# Designing a nanobody against a KTSC domain protein

The target is a KTSC domain-containing protein, or possibly just one domain of it. Its binding site is a mostly helical surface that mixes charged, aromatic and small hydrophobic side chains.

Target sequence: MNISSSNIRTADYDRKSRTLTMVFINRPRWVYTYYNVPPTVWTRFLQSNSKGQYFSAAIRDIYQYSRTIK

Starting nanobody (VHH): QVQLQESGGGLVQPGGSLRLSCAASGSVSSIFFMGWYRQPPGKQREWVATIFDDGTLKYADSVKGRFAISRDNAKNTVYLQMNDLKPEDTAVYYCNADSNSGLSWGQGTQVTVSS

Predicted structure:
Amino acid sequence: MNISSSNIRTADYDRKSRTLTMVFINRPRWVYTYYNVPPTVWTRFLQSNSKGQYFSAAIRDIYQYSRTIK
Amino acid sequence: QVQLQESGGGLVQPGGSLRLSCAASGSVSSIFFMGWYRQPPGKQREWVATIFDDGTLKYADSVKGRFAISRDNAKNTVYLQMNDLKPEDTAVYYCNADSNSGLSWGQGTQVTVSS
């Protein structure tokens, strides 16, 4: 199966706000914030063998996001 | 490990309905979510719907109100009821699941909506 891959530079999660912040290698000035991400999804992301594939399959299209320039 | 097998695809006229099934086997007691993606001809795979272990349901905007995801826990099977089908729903539909053994994908089932 051919899965789109994302090169993730950083990923951080805030349990209280349930927000996941990500910076991608190909867009290093942009910070993406994903909202209402369950803590279990963050735990599964950390445990995954391929973080890019997990992101594409379980996060990218499922949760609303915003982005800002840092 | 979790193995997934889709069924229920086929050819249907616009406005019709289909019900897809995705049966999970293997280490099924640790599944965190199951869901559906689709790959239209010549396009990238796109998300359709997901059901989480706590019963939460999520849908892509393009299918909301027309598609319904559900689960039969006794059979470890997830269903996608697709109503009011449109030509743009034509795609290979893939089931996925996340478990302690990682992400698993099915082989896909073809849905063709054509007049």
């Amino acid at each position: 199966m051919n899965i789109s891959s994302s090169n993730i530079r950083t990923a951080d999660y805030d349990r209280k706000s349930r927000t996941l912040t990500m910076v991608f290698i190909n867009r290093p000035r942009w910070v993406y914030t994903y909202y209402n991400v369950p803590p279990t999804v963050w735990t599964r992301f950390l445990q995954s063998n391929s973080k890019g594939q997990y992101f594409s399959a379980a996060i990218r299209d499922i949760y609303q996001y915003s982005r800002t320039i840092k | 490990q979790v193995q997934l097998q889709e069924s229920g695809g086929g050819l249907v006229q616009p406005g019709g309905s289909l019900r897809l099934s995705c049966a999970a086997s293997g280490s099924v007691s640790s599944i965190f979510f199951m869901g559906w993606y689709r790959q239209p001809p010549g396009k990238q795979r796109e998300w359709v719907a997901t059901i989480f272990d706590d019963g939460t349901l999520k849908y892509a905007d393009s299918v909301k109100g027309r598609f319904a995801i559900s689960r039969d826990n006794a059979k470890n099977t997830v269903y996608l009821q697709m109503n009011d089908l449109k030509p743009e729903d034509t795609a290979v539909y893939y089931c996925n699941a996340d478990s302690n053994s990682g992400l698993s994908w099915g082989q896909g089932t073809q849905v063709t909506v054509s007049s």

Numbering runs sequentially along each chain, not by an antibody scheme. Nothing here is measured: all structures and binding effects are computational predictions.

The starting nanobody reaches the target's Arg44 and Tyr54 with CDR3, its third binding loop. CDR1 meets the target's Arg44 and Ala58, while CDR2 and the framework cover Ala57, Asp61, Ile62 and Tyr63. Each trial modifies the parent sequence, meaning the best design so far, and substitutions carry forward only if they improve on it.

## 1. Positions 50 and 100

What is the predicted impact of valine in place of the binder's Thr50 and leucine in place of Asn100?

Result: Predicted binding strength falls sharply.

In the parent, Thr50 in CDR2 grazes the target's Ile62, and Asn100 in CDR3 grazes its Arg44. Both substitutions trade a polar group for hydrocarbon. The variant has no reliable docking arrangement, so its contacts are unknown and neither change can be singled out.

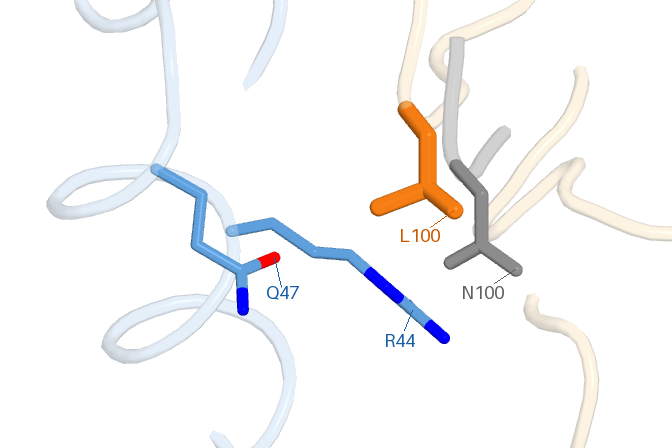
Leucine (orange, new) in place of Asn100 (gray, old), with target residues Arg44 and Gln47 in blue. These views use one predicted model apiece and draw its polar contacts as dashes; the text counts only contacts that most of the models share.

## 2. Positions 52 and 96

Is the target expected to be bound less tightly with methionine in place of the binder's Phe52 and serine in place of Asn96?

Result: Yes, much less tightly.

Phe52 in CDR2 lightly touches the target's Val41 and Tyr63, while Asn96 in CDR3 brushes its Ala57. A rigid ring becomes a flexible chain and an amide becomes a small hydroxyl. The variant's placement is uncertain, and such faint original contacts don't explain the loss.

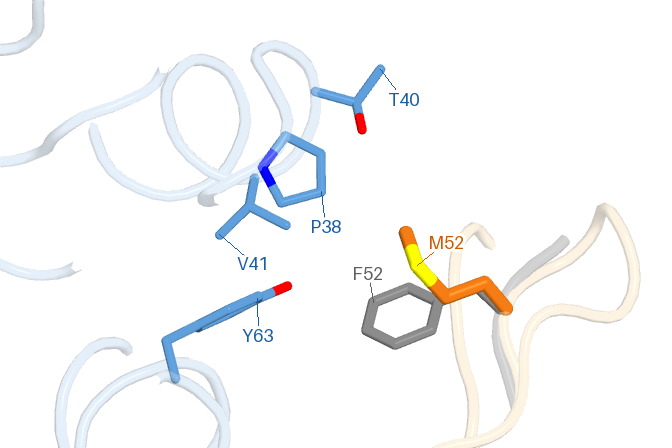
Methionine in place of Phe52, overlaid on the parent's pose, with target Pro38, Thr40, Val41 and Tyr63.

## 3. Position 50

How would lysine in place of the binder's Thr50 change the modelled interaction?

Result: It would weaken it greatly.

This lone substitution leaves no dependable model of the complex. Threonine sits at the edge of the target's hydrophobic Ile62, where a long, charged side chain may find neither room nor a partner.

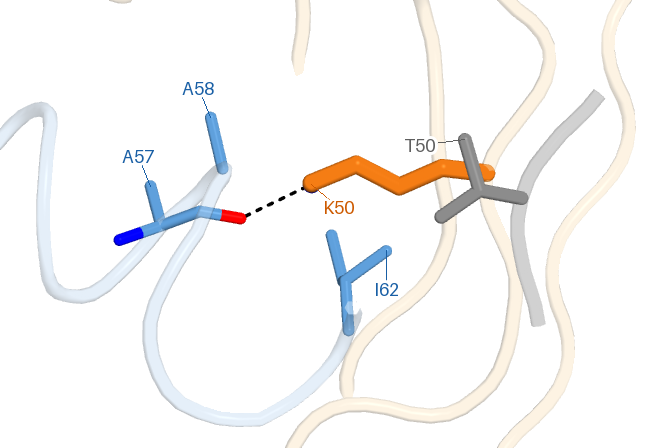
Lysine in place of Thr50, with target Ala57, Ala58 and Ile62.

## 4. Positions 32 and 52

Does proline in place of the binder's Phe32, with isoleucine in place of Phe52, make a predicted gain-of-binding variant?

Result: No, it is predicted to lose a great deal of binding.

Phe32 in CDR1 rests against the target's Arg44, and aromatic rings generally suit arginine's flat, charged end. Proline removes that ring and constrains the backbone, while isoleucine branches close to the backbone at 52. Either could contribute to the lack of a settled pose.

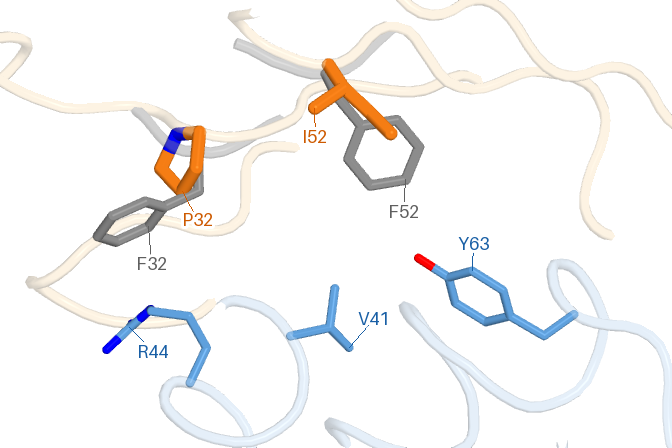
Proline in place of Phe32 and isoleucine in place of Phe52, overlaid on the parent's pose, with target Val41, Arg44 and Tyr63.

## 5. Positions 58 and 102

Tighter or looser predicted binding with methionine in place of the binder's Lys58 and threonine in place of Gly102?

Result: Far looser, by prediction.

Lys58 in CDR2 lies against the target's Ile62 and Tyr63, and Gly102 in CDR3 skims its Arg44. Methionine keeps a long chain but drops the charge, and threonine restricts a flexible spot in the loop. With no trustworthy pose, the cause stays open.

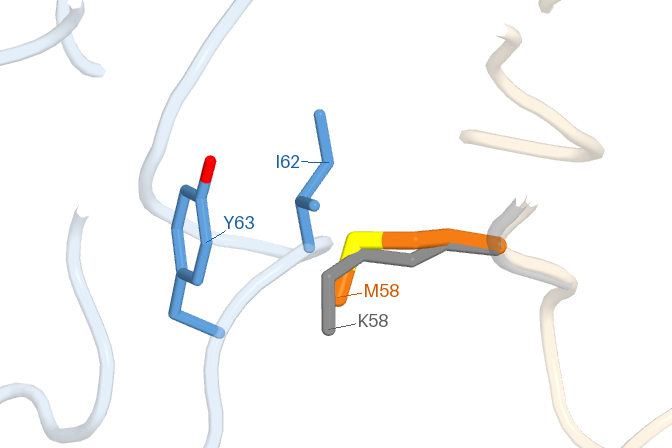
Methionine in place of Lys58, overlaid on the parent's pose, with target Ile62 and Tyr63.

## 6. Position 52

Where does threonine in place of the binder's Phe52 land in predicted binding, relative to the parent sequence?

Result: Far below it.

The variant cannot be placed with confidence. Although phenylalanine only brushes the target's Val41 and Tyr63, the position evidently matters. Threonine may be too small and polar for these neighbors.

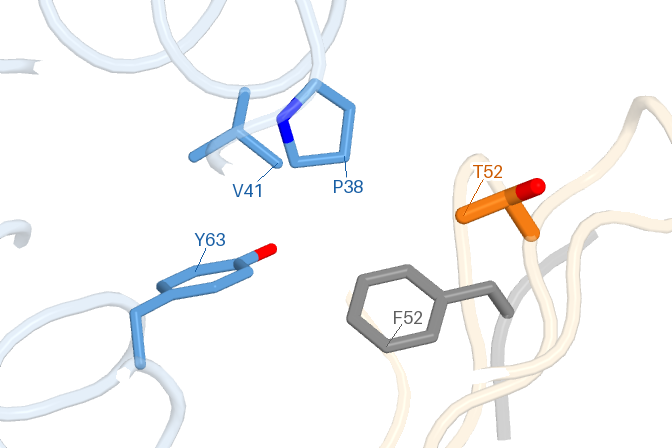
Threonine in place of Phe52, with target Pro38, Val41 and Tyr63.

## 7. Positions 50 and 103

What is the computed impact of serine in place of the binder's Thr50 and proline in place of Leu103?

Result: Computed binding strength drops steeply.

Leu103 in CDR3 makes hydrophobic contact with the target's Tyr54 and Ala57. Proline shortens that reach and may bend the loop, while serine removes a methyl group near the target's Ile62. No clear pose emerges to separate the effects.

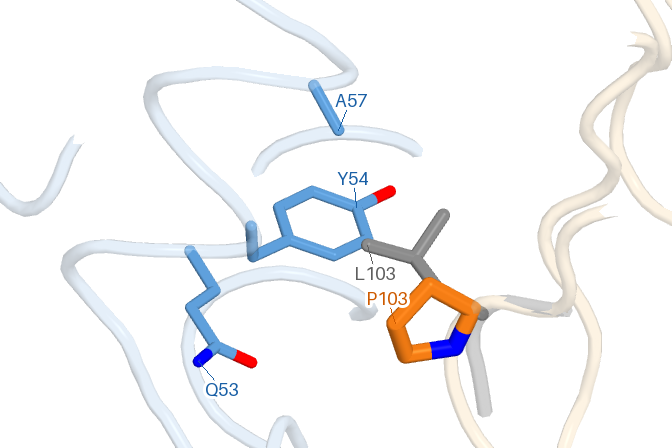
Proline in place of Leu103, overlaid on the parent's pose, with target Gln53, Tyr54 and Ala57.

## 8. Positions 33 and 103

Will the target be bound less tightly with tryptophan in place of the binder's Phe33 and arginine in place of Leu103?

Result: Yes, the prediction is much less tightly.

Phe33 in CDR1 sits against the target's Ala58, and tryptophan enlarges that ring. Arginine brings a charge to where leucine meets the target's Tyr54 and Ala57. The docking is unreliable, and this pair alone cannot show which change is costly.

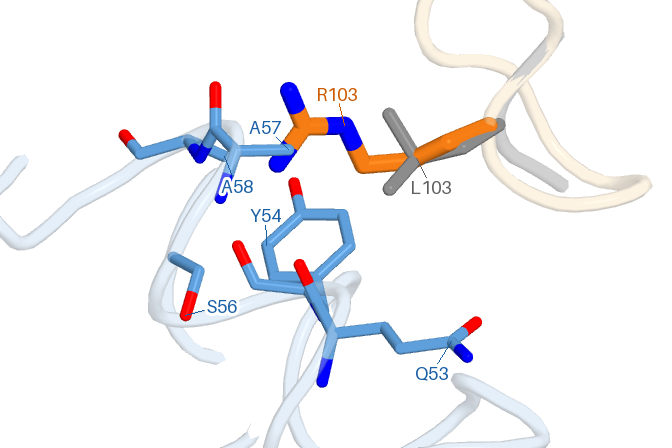
Arginine in place of Leu103, overlaid on the parent's pose, with target Gln53, Tyr54, Ser56, Ala57 and Ala58.

## 9. Position 98

How would alanine in place of the binder's Asp98 change the predicted interaction?

Result: It would weaken it severely.

Asp98 in CDR3 forms a salt bridge with the target's Arg44 and a hydrogen bond with its Tyr54, and nestles against both. Alanine can make neither bond, and the variant has no well-defined pose. The carboxylate is probably an anchor for the interface.

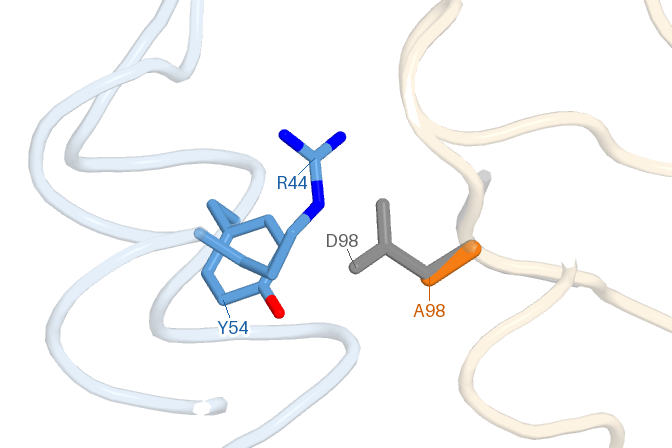
Alanine in place of Asp98, overlaid on the parent's pose, with target Arg44 and Tyr54.

## 10. Position 52

Should methionine in place of the binder's Phe52, on its own, count as a predicted gain of binding?

Result: No, it is predicted to lose binding.

The pose is again uncertain. Methionine is hydrophobic but may be too flexible beside the target's Val41 and Tyr63. The loss is milder than in trial 2, suggesting that serine at binder position 96 adds a cost there.

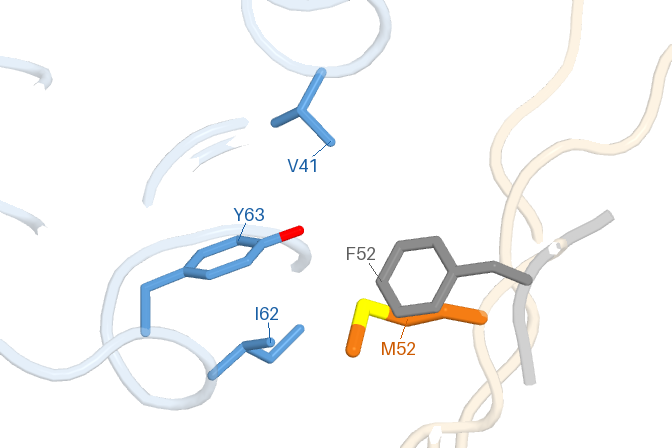
Methionine in place of Phe52, with target Val41, Ile62 and Tyr63.

## 11. Positions 32 and 102

Tighter or looser modelled binding with glycine in place of the binder's Phe32 and glutamine in place of Gly102?

Result: Looser in the model.

Both positions border the target's Arg44. Glycine removes the ring that leans on it, and glutamine adds bulk where there was none. Either might disturb the arginine's surroundings, but the pose is too doubtful to tell.

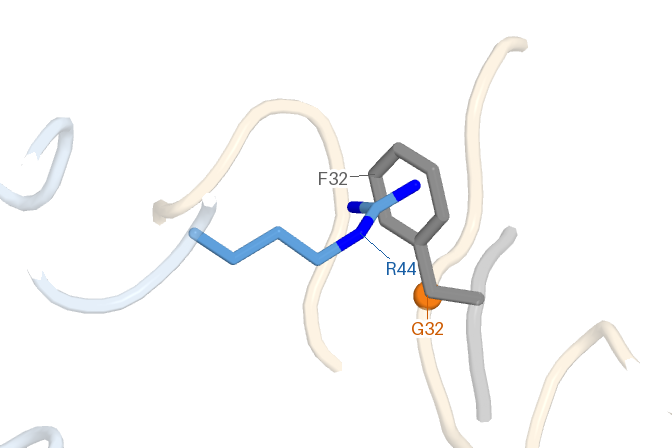
Glycine in place of Phe32, with target Arg44.

## 12. Positions 52 and 100

Where does predicted binding land with aspartate in place of both the binder's Phe52 and Asn100?

Result: Far below the parent's.

An acid at 100 could in principle pair with the target's Arg44, but no convincing complex appears. The acid at 52 replaces a ring near the target's Val41 and Tyr63, plausibly a poor setting for a charge, though it is not tested alone.

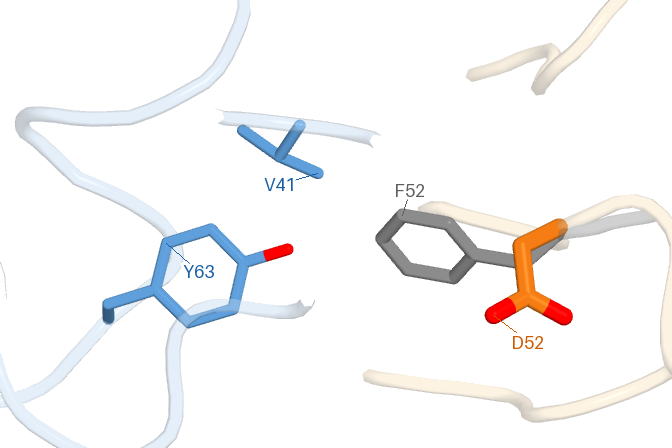
Aspartate in place of Phe52, overlaid on the parent's pose, with target Val41 and Tyr63.

## 13. Positions 96 and 99

What is the expected impact of glutamine in place of the binder's Asn96 and lysine in place of Ser99?

Result: Expected binding strength decreases greatly.

Ser99 in CDR3 hydrogen-bonds to the target's Arg44 through its backbone. Lysine could keep that bond but might repel the arginine, and the longer glutamine might crowd the target's Ala57. Without a firm pose, both remain guesses.

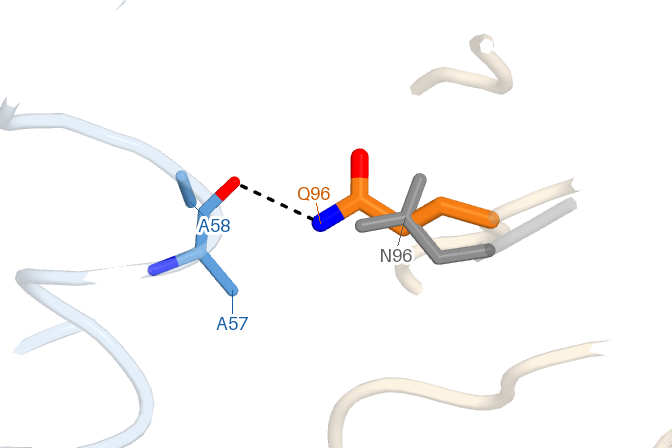
Glutamine in place of Asn96, with target Ala57 and Ala58.

## 14. Positions 50 and 52

Is the target predicted to be bound less tightly with arginine in place of the binder's Thr50 and tyrosine in place of Phe52?

Result: Yes, far less tightly.

The variant finds no reliable placement. Arginine puts a long, positive side chain near the target's Ile62, echoing lysine in trial 3. Tyrosine adds a hydroxyl near the target's Val41 and Tyr63, and its share is unknown.

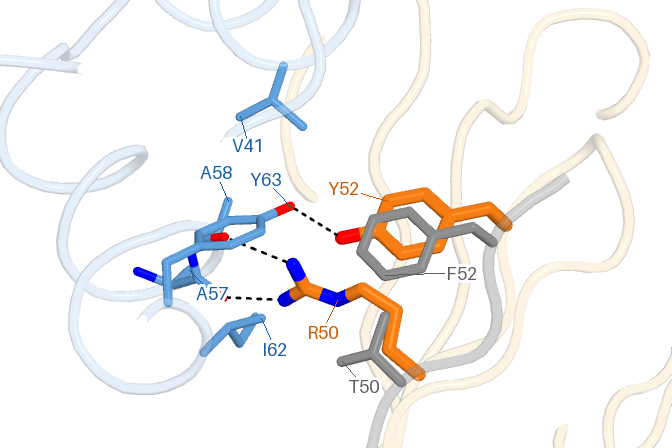
Arginine in place of Thr50 and tyrosine in place of Phe52, with target Val41, Ala57, Ala58, Ile62 and Tyr63.

## 15. Positions 33 and 100

How would tryptophan in place of the binder's Phe33 and threonine in place of Asn100 change the computed interaction?

Result: It would strengthen it greatly, and this variant becomes the parent sequence.

Phenylalanine packs against the target's Ala58. Tryptophan spreads across Tyr54, Ala57 and Ala58 and hydrogen-bonds to Tyr54, using the kind of polar group that phenylalanine lacks. Thr100 only grazes the target's Arg44, as asparagine does.

The contacts point toward tryptophan, but no variant isolates it. Its presence here also suggests that arginine at 103 is the trouble in trial 8.

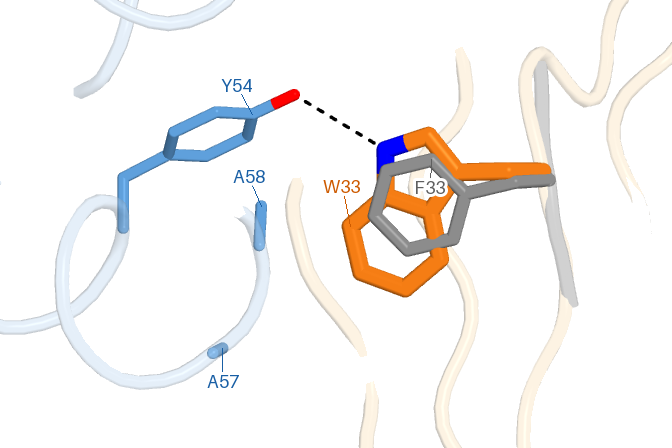
Tryptophan in place of Phe33, with target Tyr54, Ala57 and Ala58.

## 16. Positions 99 and 101

Does threonine in place of the binder's Ser99, with glycine in place of Ser101, make a predicted gain-of-binding variant?

Result: Yes, it gains predicted binding, and both substitutions carry forward.

Thr99 keeps the backbone hydrogen bond to the target's Arg44, and position 101 makes no lasting target contact before or after. The contacts don't explain the gain, which may come from the shape of CDR3.

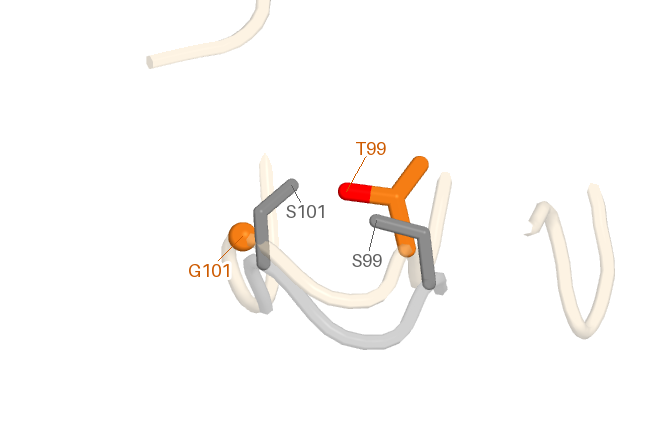
Threonine in place of Ser99 and glycine in place of Ser101, with no target residue close enough to draw.

## 17. Position 52

Tighter or looser predicted binding with leucine in place of the binder's Phe52?

Result: Tighter by prediction, so leucine is kept.

Light contact with the target's Tyr63 persists, while the touch on Val41 shifts to Pro38. Leucine is greasier than threonine, less flexible than methionine and smaller than phenylalanine, which may suit this edge. The contact change is subtle, though, and the other replacements at 52 are tested on a different parent.

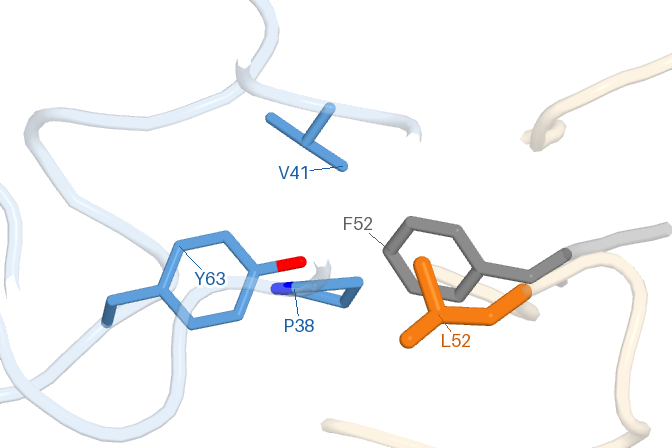
Leucine in place of Phe52, with target Pro38, Val41 and Tyr63.

## What this target wants

The best design carries Trp33, Leu52, Thr99, Thr100 and Gly101. It is predicted to bind far better than the start, with a confidently modelled interface.

Final sequence: QVQLQESGGGLVQPGGSLRLSCAASGSVSSIFWMGWYRQPPGKQREWVATILDDGTLKYADSVKGRFAISRDNAKNTVYLQMNDLKPEDTAVYYCNADTTGGLSWGQGTQVTVSS

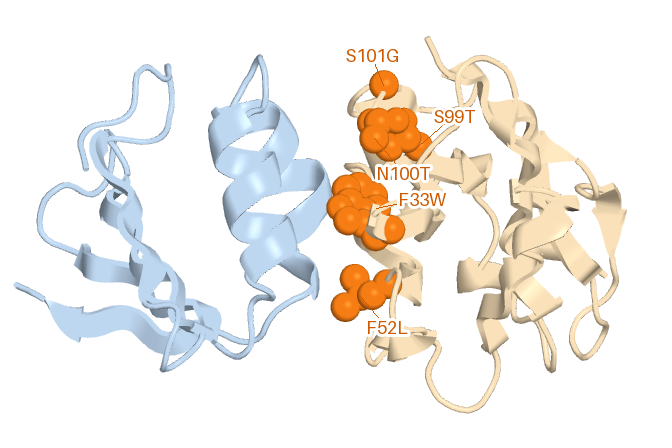
The whole final complex, with the target pale blue, the binder pale orange and side chains that differ from the start as orange spheres.

The predictions favor an acid at binder position 98, bridging the target's Arg44 and Tyr54. The binder's Phe32 and the backbone of Thr99 also engage that arginine. At 33, the favored design has a large aromatic that covers the target's Tyr54, Ala57 and Ala58 and can hydrogen-bond.

Around this core, the binder's Leu103 and Tyr37 rest on the target's Ala57, with Tyr37 also hydrogen-bonding to the backbone of Ser56 and Ala57. The binder's Trp47 covers the target's Asp61 and Ile62, and its Lys58 covers Ile62 and Tyr63. The predictions prefer leucine at binder position 52 and small, uncharged residues from 99 to 101.

They argue against removing the binder's acid at 98, putting a long positive side chain at 50, or using threonine or methionine at 52. Replacing its Phe32, Lys58, Asn96, Gly102 or Leu103 also fares poorly, though only paired substitutions test those positions.